Antibody Fv variants against a Bacillales acylphosphatase

The target was an acylphosphatase from Bacillales, a small enzyme that hydrolyses acyl phosphates. Its modelled binding site centred on a loop near the C terminus, where charged and hydrophobic side chains lie close together, and extended to a nearby helix and strand.

Target sequence: MEKNEVAHVIVSGRVQGVGFRYHTQFLANQLHIRGWVRNNDDGSVEVMAEGEQKAMEKFIAGLKKGPSRFAKVTDVYIEYLPNQEHFKDFRVLY

Starting antibody Fv sequence: VH: QVQLVQSGAEVKKPGASVKVSCKASGYTITNYVINWVRQAPGQGLEWMGEISFGTGDTYYDEKFQGRVTMTRDTSISTAYMELSRLRSDDTAVYYCARHIMLGPIDEIYWGQGTTVTVSS VL: DIQMTQSPSFLSASVGDRVTITCRASQSVIEMLAWYQQKPEKAPKRLIYKASFLDSGVPSRFSGSGSGTEFTLTISSLQPEDFATYYCQQDLHLPETFGQGTKLEIK

Predicted structure:
């Protein structure tokens, strides 16, 4: 049985209003990452991600890079969680 | 517009297998899943499992693990659900449902249902 | 697995009534809760997704609310075509799970 990693990620910087959530969903779908992404009230972007180890590494690297020159990622907080979530797909929350 | 057409009704004896098909028509993308849901007579909806159209990856509800196999054929846009070692309590209408999530888009399309009757 | 519990299981009402059906999840599903309507011998029809968004073509008398573990479907003025069975469903986690259903009957 394949075991997926689960990561809780907080992305800080100029990351809202710049297409970050949709870029995250696109990247997740390409990498077969499941979970969700939302804007927090403090201006950060919050992600829950579930997927295989190699896919997760690429996903997080993509988050750190950001979607375009209009986004600026200044910090990425990552916490790996011990339990599988079994998310259905990758959702954008509003 | 996506339309799902399922194969016709089946009558089976206990111990046999059934394979239900679900063909999508119209323009489709690869990042979606096909869900299989059944409903026994007079009962509620019961989720059975899913298959990713893009990867072929599956997830089955525990109660069907070992008896259900979900596959797809990308060349004809068709998903399949096969249930083996049929019992009388497998008598139900079997639905496929395609959930499309893309950015702000959230759309679900249901097949018409396939009646499977298991009787001796 | 996330259990979805609907209340009530049966509801009798008249045309024009305001009807409320509730759904409770055994753990948080955030807002990933859908409401379905099903008439005899028909496939389910989604009415509401993400707890409160009306699906395309669904009349505005239907509304949904809630988040986390407690959710409500409201029909503000019941019409003859609304007599059906209603299901809530969470689709945040696998396996997806449905509530047991609420049969809405004409009084």
């Amino acid at each position: 049985m394949e075991k997926n990693e689960v990561a809780h990620v907080i992305v800080s910087g100029r990351v809202q209003g710049v297409g970050f959530r949709y870029h995250t969903q696109f990247l997740a779908n390409q990498l077969h990452i499941r979970g969700w992404v939302r804007n927090n009230d403090d201006g950060s972007v919050e992600v829950m991600a579930e997927g295989e180890q190699k896919a997760m590494e690429k996903f997080i690297a993509g988050l750190k890079k950001g979607p375009s020159r209009f986004a600026k990622v200044t910090d990425v907080y990552i916490e790996y969680l011990p339990n599988q979530e079994h998310f259905k797909d990758f959702r954008v929350l509003y | 517009q996506v339309q799902l057409v399922q194969s016709g009704a089946e009558v089976k004896k206990p111990g046999a297998s059934v394979k239900v098909s679900c063909k999508a028509s119209g323009y489709t993308i690869t990042n979606y899943v096909i869900n299989w849901v059944r409903q026994a007579p007079g009962q509620g909806l019961e989720w059975m499992g899913e298959i990713s159209f893009g990867t072929g990856d599956t997830y089955y509800d525990e109660k069907f693990q070992g008896r259900v196999t979900m596959t797809r054929d990308t060349s004809i846009s068709t998903a399949y659900m096969e249930l083996s070692r049929l019992r009388s309590d497998d008598t139900a209408v079997y639905y496929c449902a395609r959930h499309i999530m893309l950015g702000p888009i959230d759309e679900i399309y249901w097949g018409q249902g396939t009646t499977v009757t298991v009787s001796s | 697995d996330i259990q979805m519990t609907q209340s009530p299981s049966f509801l009798s009402a008249s045309v024009g009534d305001r009807v409320t059906i509730t759904c409770r999840a055994s753990q948080s599903v955030i807002e990933m809760l859908a409401w379905y309507q099903q008439k005899p011998e028909k496939a389910p029809k989604r009415l509401i997704y993400k707890a409160s968004f009306l699906d395309s073509g669904v009349p505005s008398r239907f509304s949904g609310s809630g988040s986390g573990t407690e959710f409500t479907l409201t029909i503000s003025s019941l019409q003859p075509e609304d007599f059906a069975t209603y299901y809530c469903q969470q689709d945040l986690h696998l396996p997806e799970t449905f509530g047991q259903g609420t049969k809405l009957e004409i009084k």

Antibody residues are marked HC for the heavy chain or LC for the light chain, and are numbered sequentially along each chain. Every structure and outcome described here was predicted by computation, and none was measured.

In the starting design, CDR-L3 ran along target E85 to K88 and also reached target R91, while CDR-L1 lay against target W36, R91 and L93. Target K88 was surrounded by side chains from both antibody chains. CDR-H3 extended to Y22 and Q25 on the target helix, and CDR-H2 met target H32, R34 and H86.

1. The first variant combined HC M101D, LC I30P and LC H93D. HC M101 in CDR-H3 had rested against target R91, and LC I30 in CDR-L1 against target W36 and L93. LC H93 in CDR-L3 had contacted target E85 and F87, with a hydrogen bond to the E85 backbone. Predicted binding was reduced, and the starting design was kept. The complex could not be modelled reliably, so no single mutation could be blamed. Proline may have distorted CDR-L1, and an aspartate beside target E85 may have been repelled.

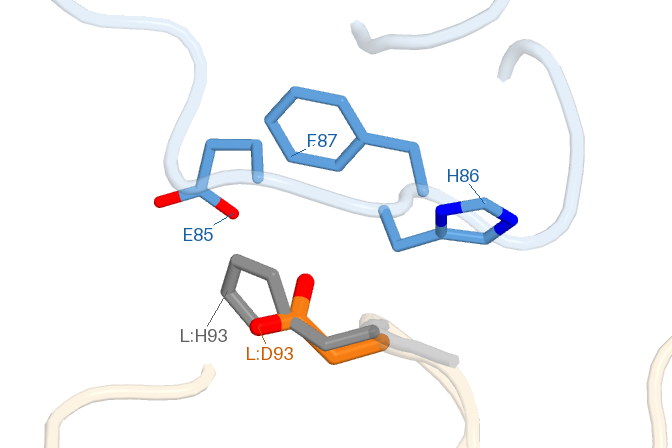
LC H93D is shown near target E85, H86 and F87, with the old side chain in gray, the new one in orange and the target residues in blue. In every panel, a dashed line is a polar contact in that particular model; the discussion ignores those that don't recur across predictions.

2. HC H99Q in CDR-H3 was tried with LC D91Y and LC L92Y in CDR-L3. HC H99 and LC D91 had both touched target K88, and LC D91 had held target R91 through a salt bridge and a backbone hydrogen bond. LC L92 had lain against target F87, its backbone hydrogen-bonded to that of target K88. This variant was expected to be a weaker binder than the start and was set aside. Its placement on the target was uncertain. Losing a negative charge while adding two bulky rings to one loop was a plausible cause, although the effects were not separated.

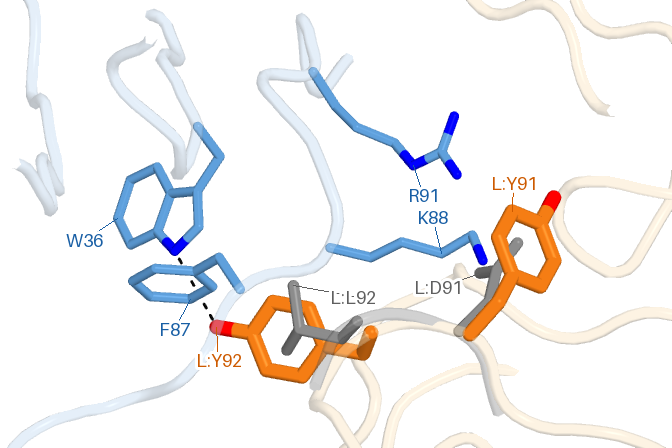
LC L92Y and LC D91Y are shown with target W36, F87, K88 and R91.

3. LC H93L on its own replaced the histidine that touched target E85 and F87 and hydrogen-bonded to the E85 backbone. Predicted binding was improved, and this variant became the best design so far. Leucine kept both packing contacts but gave up the hydrogen bond. Its nonpolar side chain may have fitted better against the target F87 ring and the aliphatic part of E85, while costing less than histidine to remove from water.

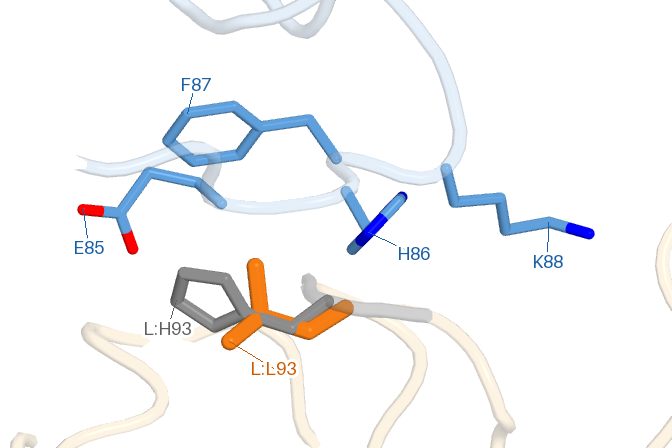
LC H93L is shown with target E85, H86, F87 and K88.

4. In CDR-L2, LC K50V replaced a lysine that donated a hydrogen bond to the backbone of target V92. Predicted binding was essentially unchanged from the best design so far, and the lysine stayed. The shorter valine made no consistent contact with the target. The lost hydrogen bond was probably worth little, as often happens when a flexible lysine can interact with water just as well.

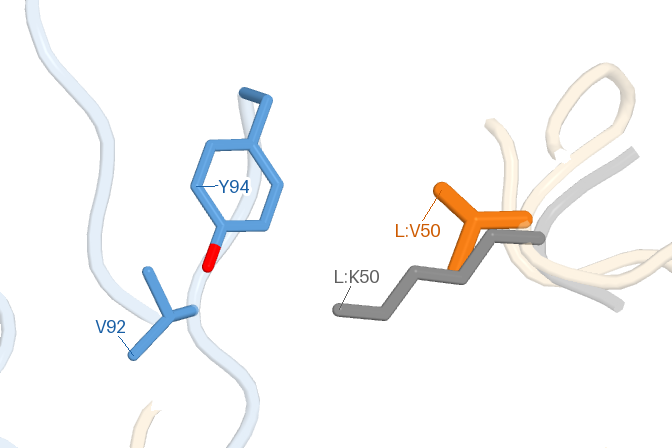
LC K50V is shown with target V92 and Y94.

5. LC L93I exchanged the newly adopted leucine, which sat against target E85 and F87, for its isomer. The variant was predicted to bind more weakly, so leucine was retained. Isoleucine touched the same two residues, and the contacts alone did not explain the difference. It branches closer to the backbone, which may have suited this part of CDR-L3 less well.

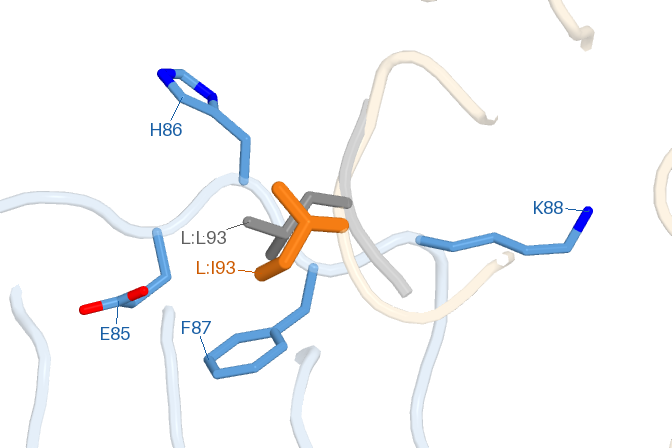
LC L93I is shown beside target E85, H86, F87 and K88.

6. HC G103R changed a CDR-H3 glycine whose backbone formed a hydrogen bond with target Q25. The mutation was predicted to diminish binding greatly and was dropped. No dependable model of the complex emerged. Glycine allows close approach and backbone angles that other residues avoid, so arginine may have crowded the target helix or changed the shape of the loop.

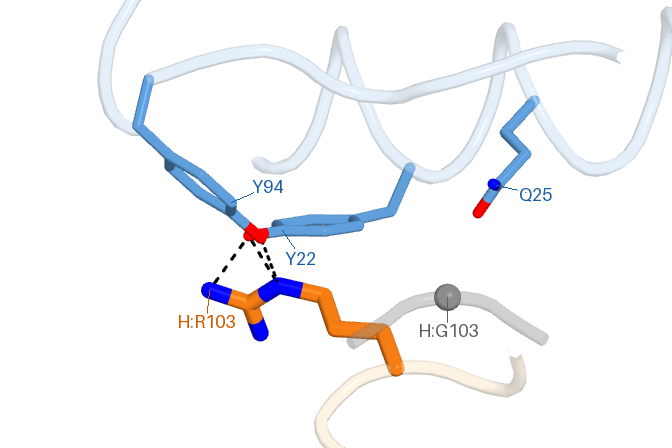
HC G103R is shown with target Y22, Q25 and Y94.

7. HC E50W in CDR-H2 was combined with LC L92S and LC E96Y in CDR-L3. Both glutamates had formed salt bridges with target K88, while LC L92 had contacted target F87 and paired with the K88 backbone. By the score, this variant was far inferior to the best design so far, and it was discarded. Its contacts could not be assigned with confidence. Replacing two acids around a lysine with large aromatics could have removed charge compensation and caused crowding, but this variant alone could not show which mutation mattered.

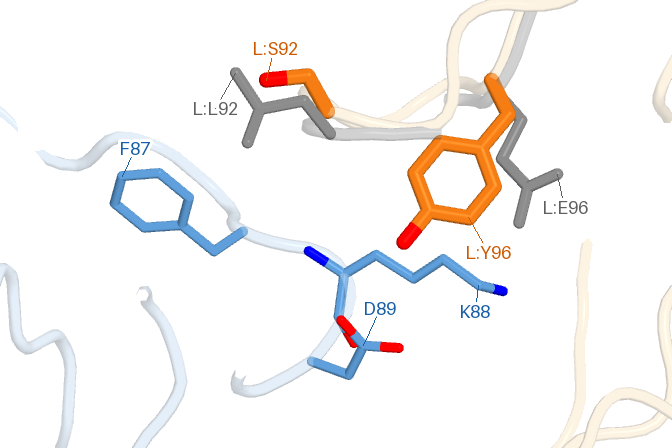
LC L92S and LC E96Y are shown with target F87, K88 and D89, with the variant laid onto the earlier design's pose.

8. HC L102I altered a CDR-H3 leucine that only grazed target Q25. The variant was expected to bind about as well as the best design so far and was not adopted. Isoleucine made the same marginal contact. With so little of the side chain engaged, its branching probably mattered little.

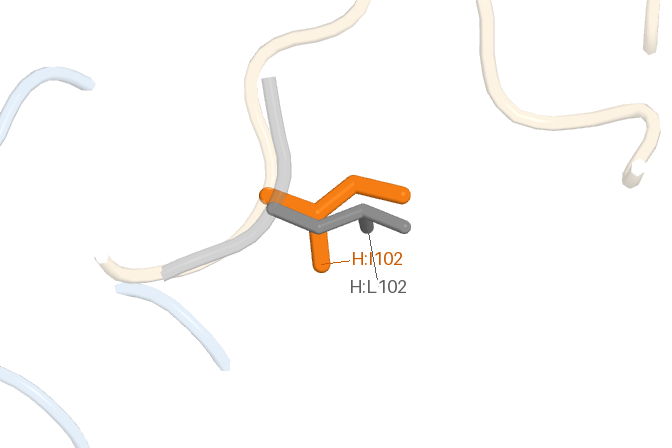
HC L102I is shown, with no target residue close enough to be drawn.

9. LC E96Y was then tried alone, replacing the glutamate that lay against target K88 and formed a salt bridge with it. Predicted binding was sharply reduced, and the glutamate was kept. The antibody could not be placed reliably on the target. This mutation was thus enough to cause a large loss without its two companions from variant 7. The likely reason was that target K88 needed a compact, negatively charged partner here, although lost charge and added bulk could not be told apart.

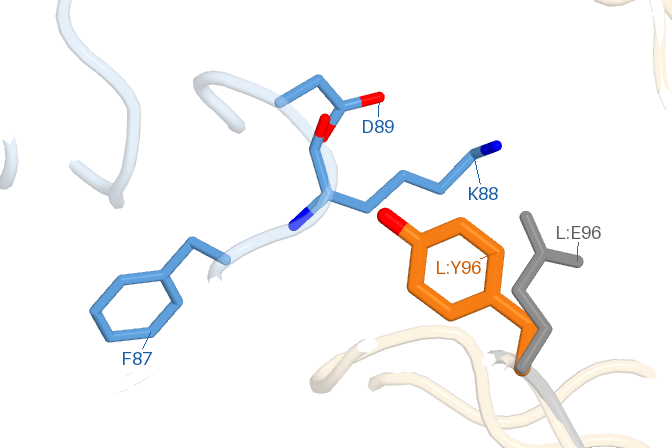
LC E96Y is shown with target F87, K88 and D89, with the variant superimposed on the earlier design's pose.

10. HC E50L removed the other glutamate paired with target K88, the one in CDR-H2. This left predicted binding about the same, and the mutation was not carried forward. Leucine rested against target K88, which gained a hydrogen bond from HC H99 and a salt bridge from LC D91. These neighbours may have made up for the missing acid. Two salt bridges to the same lysine therefore need not be equally valuable.

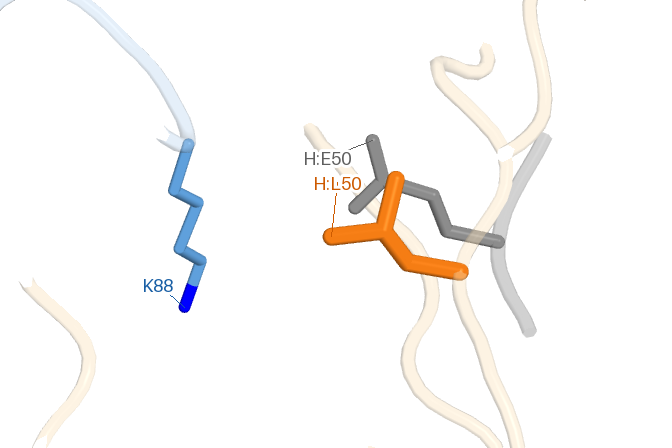
HC E50L is shown with target K88.

11. In CDR-L1, LC M32L replaced a methionine lying against target R91 and L93. The mutation was predicted to boost binding greatly, and it joined LC H93L in the best design so far. Leucine touched the same two target residues, and HC M101 gained a contact with target D89. These modest changes did not readily account for so large an effect. Leucine has fewer rotatable bonds than methionine and may have filled the space more snugly, with less freedom to lose on binding.

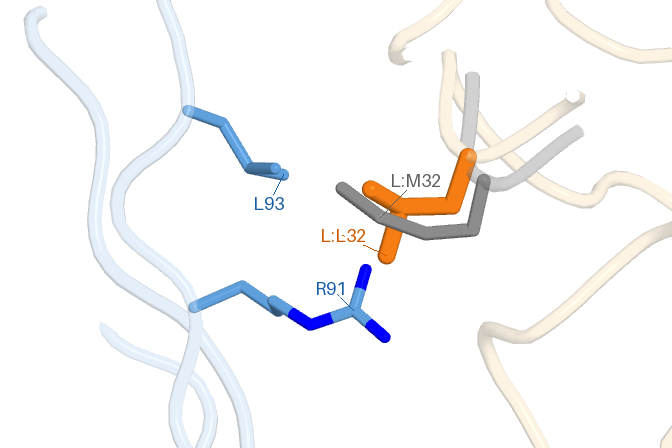
LC M32L is shown with target R91 and L93.

12. LC L92F enlarged the CDR-L3 leucine that contacted target F87 and shared a backbone hydrogen bond with target K88. The result was expected to be a much weaker binder, so leucine stayed. Phenylalanine kept both interactions and also reached target W36, but LC I30 lost its own contact with that tryptophan. The ring may have displaced a neighbour that fitted better, so that its new contact came at a net cost.

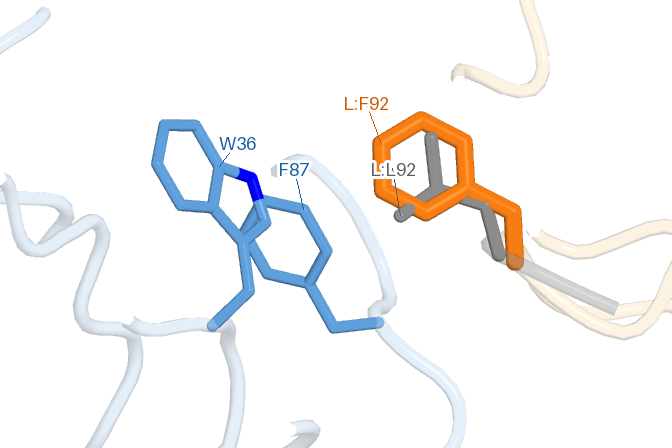
LC L92F is shown with target W36 and F87.

13. LC F53W put a larger aromatic in place of the CDR-L2 phenylalanine that sat against target Y94. The score barely distinguished this variant from the best design so far, which was retained. Tryptophan contacted the same tyrosine and found no additional partner. Either ring system apparently supplied enough surface for this contact.

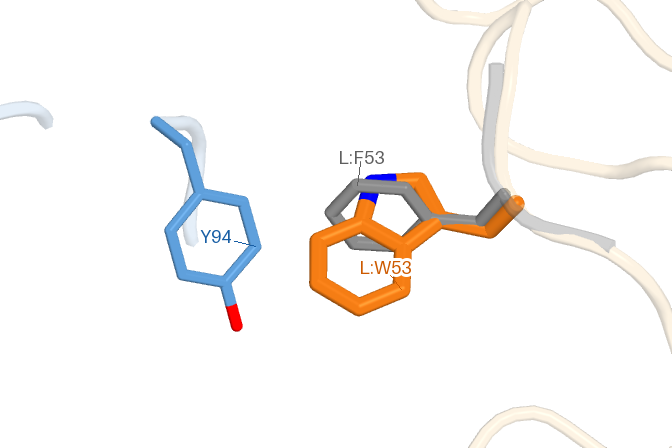
LC F53W is shown with target Y94.

14. HC V33I, HC E50R and LC L32R were introduced together. HC V33 in CDR-H1 had only brushed target K88, HC E50 had formed salt bridges with target R34 and K88, and LC L32 had lain against target R91 and L93. The variant was predicted to bind far more weakly and was rejected. Its binding geometry was unresolved. Charge repulsion was a reasonable explanation, since both new arginines occupied positions facing basic target residues, but the share of each mutation was unknown.

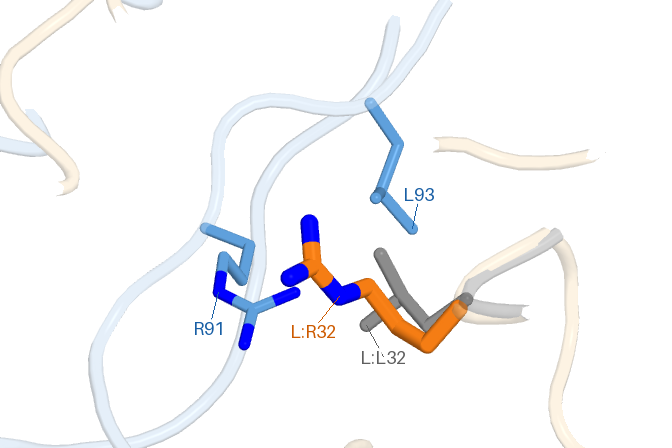
LC L32R is shown with target R91 and L93, with the variant laid onto the earlier design's pose.

15. HC V33S, HC E50G and HC M101S changed one residue in each heavy-chain CDR. HC V33 had lightly touched target K88, HC E50 had paired with target R34 and K88, and HC M101 had rested against target K88, D89 and R91. Predicted binding was greatly improved, and all three mutations entered the best design so far. HC S33 still only grazed target K88, and HC G50 had no lasting target contact. HC S101 touched and hydrogen-bonded to target R91, and made a backbone hydrogen bond to target Q25. Elsewhere, HC D106 gained a salt bridge with target R91, HC N31 met target N29, and target K88 gained a hydrogen bond from HC H99 while losing one from HC N35. The smaller side chains may have let the heavy chain settle into a better polar network, though no single mutation could be given the credit.

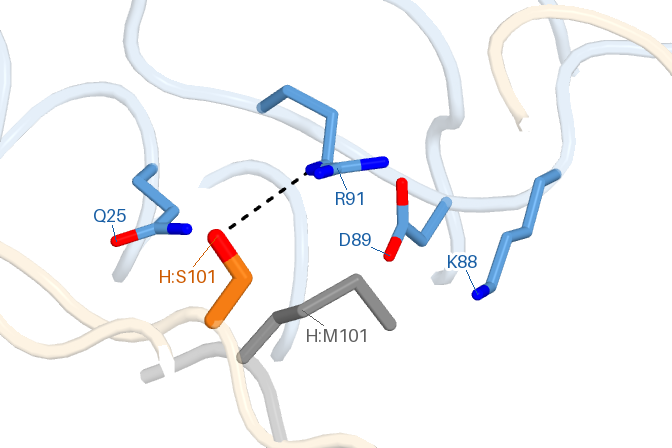
HC M101S is shown with target Q25, K88, D89 and R91.

16. HC L102F replaced the CDR-H3 leucine that by now skimmed both target Q25 and N29. Predicted binding was effectively unchanged, and leucine was kept. Phenylalanine reached target F26 as well, but all its contacts were slight. Like the earlier isoleucine, it suggested that this side chain lay at the rim of the interface and contributed little.

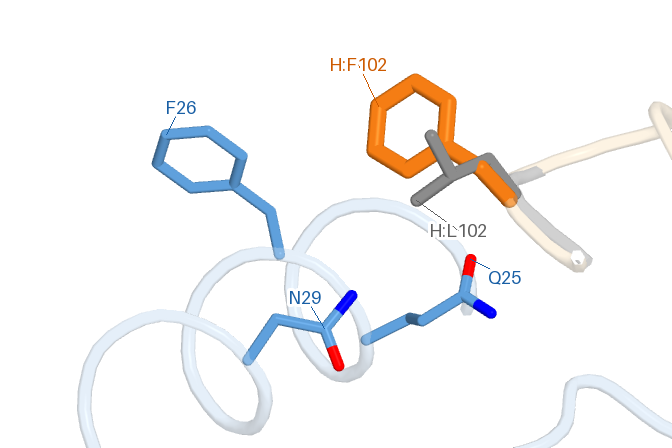
HC L102F is shown with target Q25, F26 and N29.

17. HC T55S removed a methyl group from the CDR-H2 threonine that sat against target H32. The variant was predicted to bind about as tightly as the best design so far and was not taken up. Serine made only faint contact with target H32, and HC N31 lost its contact with target N29. Both of these peripheral interactions therefore seemed to carry little weight.

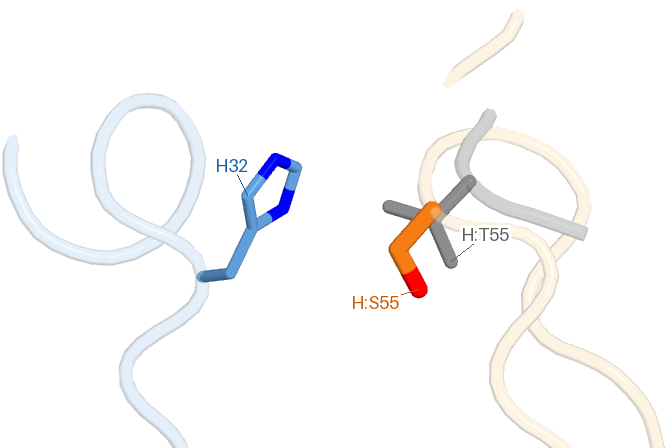
HC T55S is shown with target H32.

The best design overall was variant 15, which carried HC V33S, HC E50G, HC M101S, LC M32L and LC H93L. It was expected to be a much stronger binder than the starting design, and its interface was modelled with confidence.

Final antibody Fv sequence: VH: QVQLVQSGAEVKKPGASVKVSCKASGYTITNYSINWVRQAPGQGLEWMGGISFGTGDTYYDEKFQGRVTMTRDTSISTAYMELSRLRSDDTAVYYCARHISLGPIDEIYWGQGTTVTVSS VL: DIQMTQSPSFLSASVGDRVTITCRASQSVIELLAWYQQKPEKAPKRLIYKASFLDSGVPSRFSGSGSGTEFTLTISSLQPEDFATYYCQQDLLLPETFGQGTKLEIK

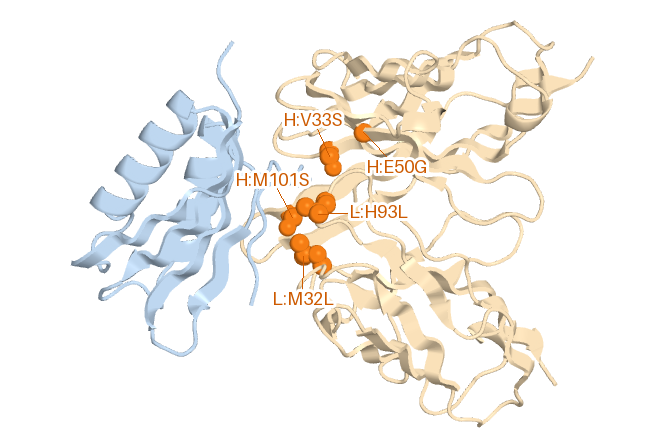
The whole final complex is shown with the target in pale blue, the antibody in pale orange and the side chains that differ from the start as orange spheres.

Taken together, the predictions favored a binder that met target K88 and R91 with well-placed acidic and polar groups. Target K88 was held by LC E96, LC D91 and HC H99, and target R91 by LC D91, HC D106 and HC S101. The acid at HC 50 was dispensable, and small residues at HC 33, 50 and 101 were favored as a set. Around these charges, the predictions preferred leucine at LC 32, against target R91 and L93, and at LC 92 and 93, against target F87. Backbone hydrogen bonds tied CDR-L3 to target H86 and K88, and tied CDR-H3, with glycine at HC 103, to target Q25. The substitutions tried at LC 50, LC 53, HC 55 and HC 102 made little difference.

The predictions disfavored tyrosine in place of LC E96, arginine in place of HC G103, phenylalanine at LC 92 and isoleucine at LC 93. They also disfavored a combination that pointed new arginines at the target's basic residues. In these models, the target was best matched by complementary charge at its lysine and arginine, surrounded by side chains that fitted closely without crowding their neighbours.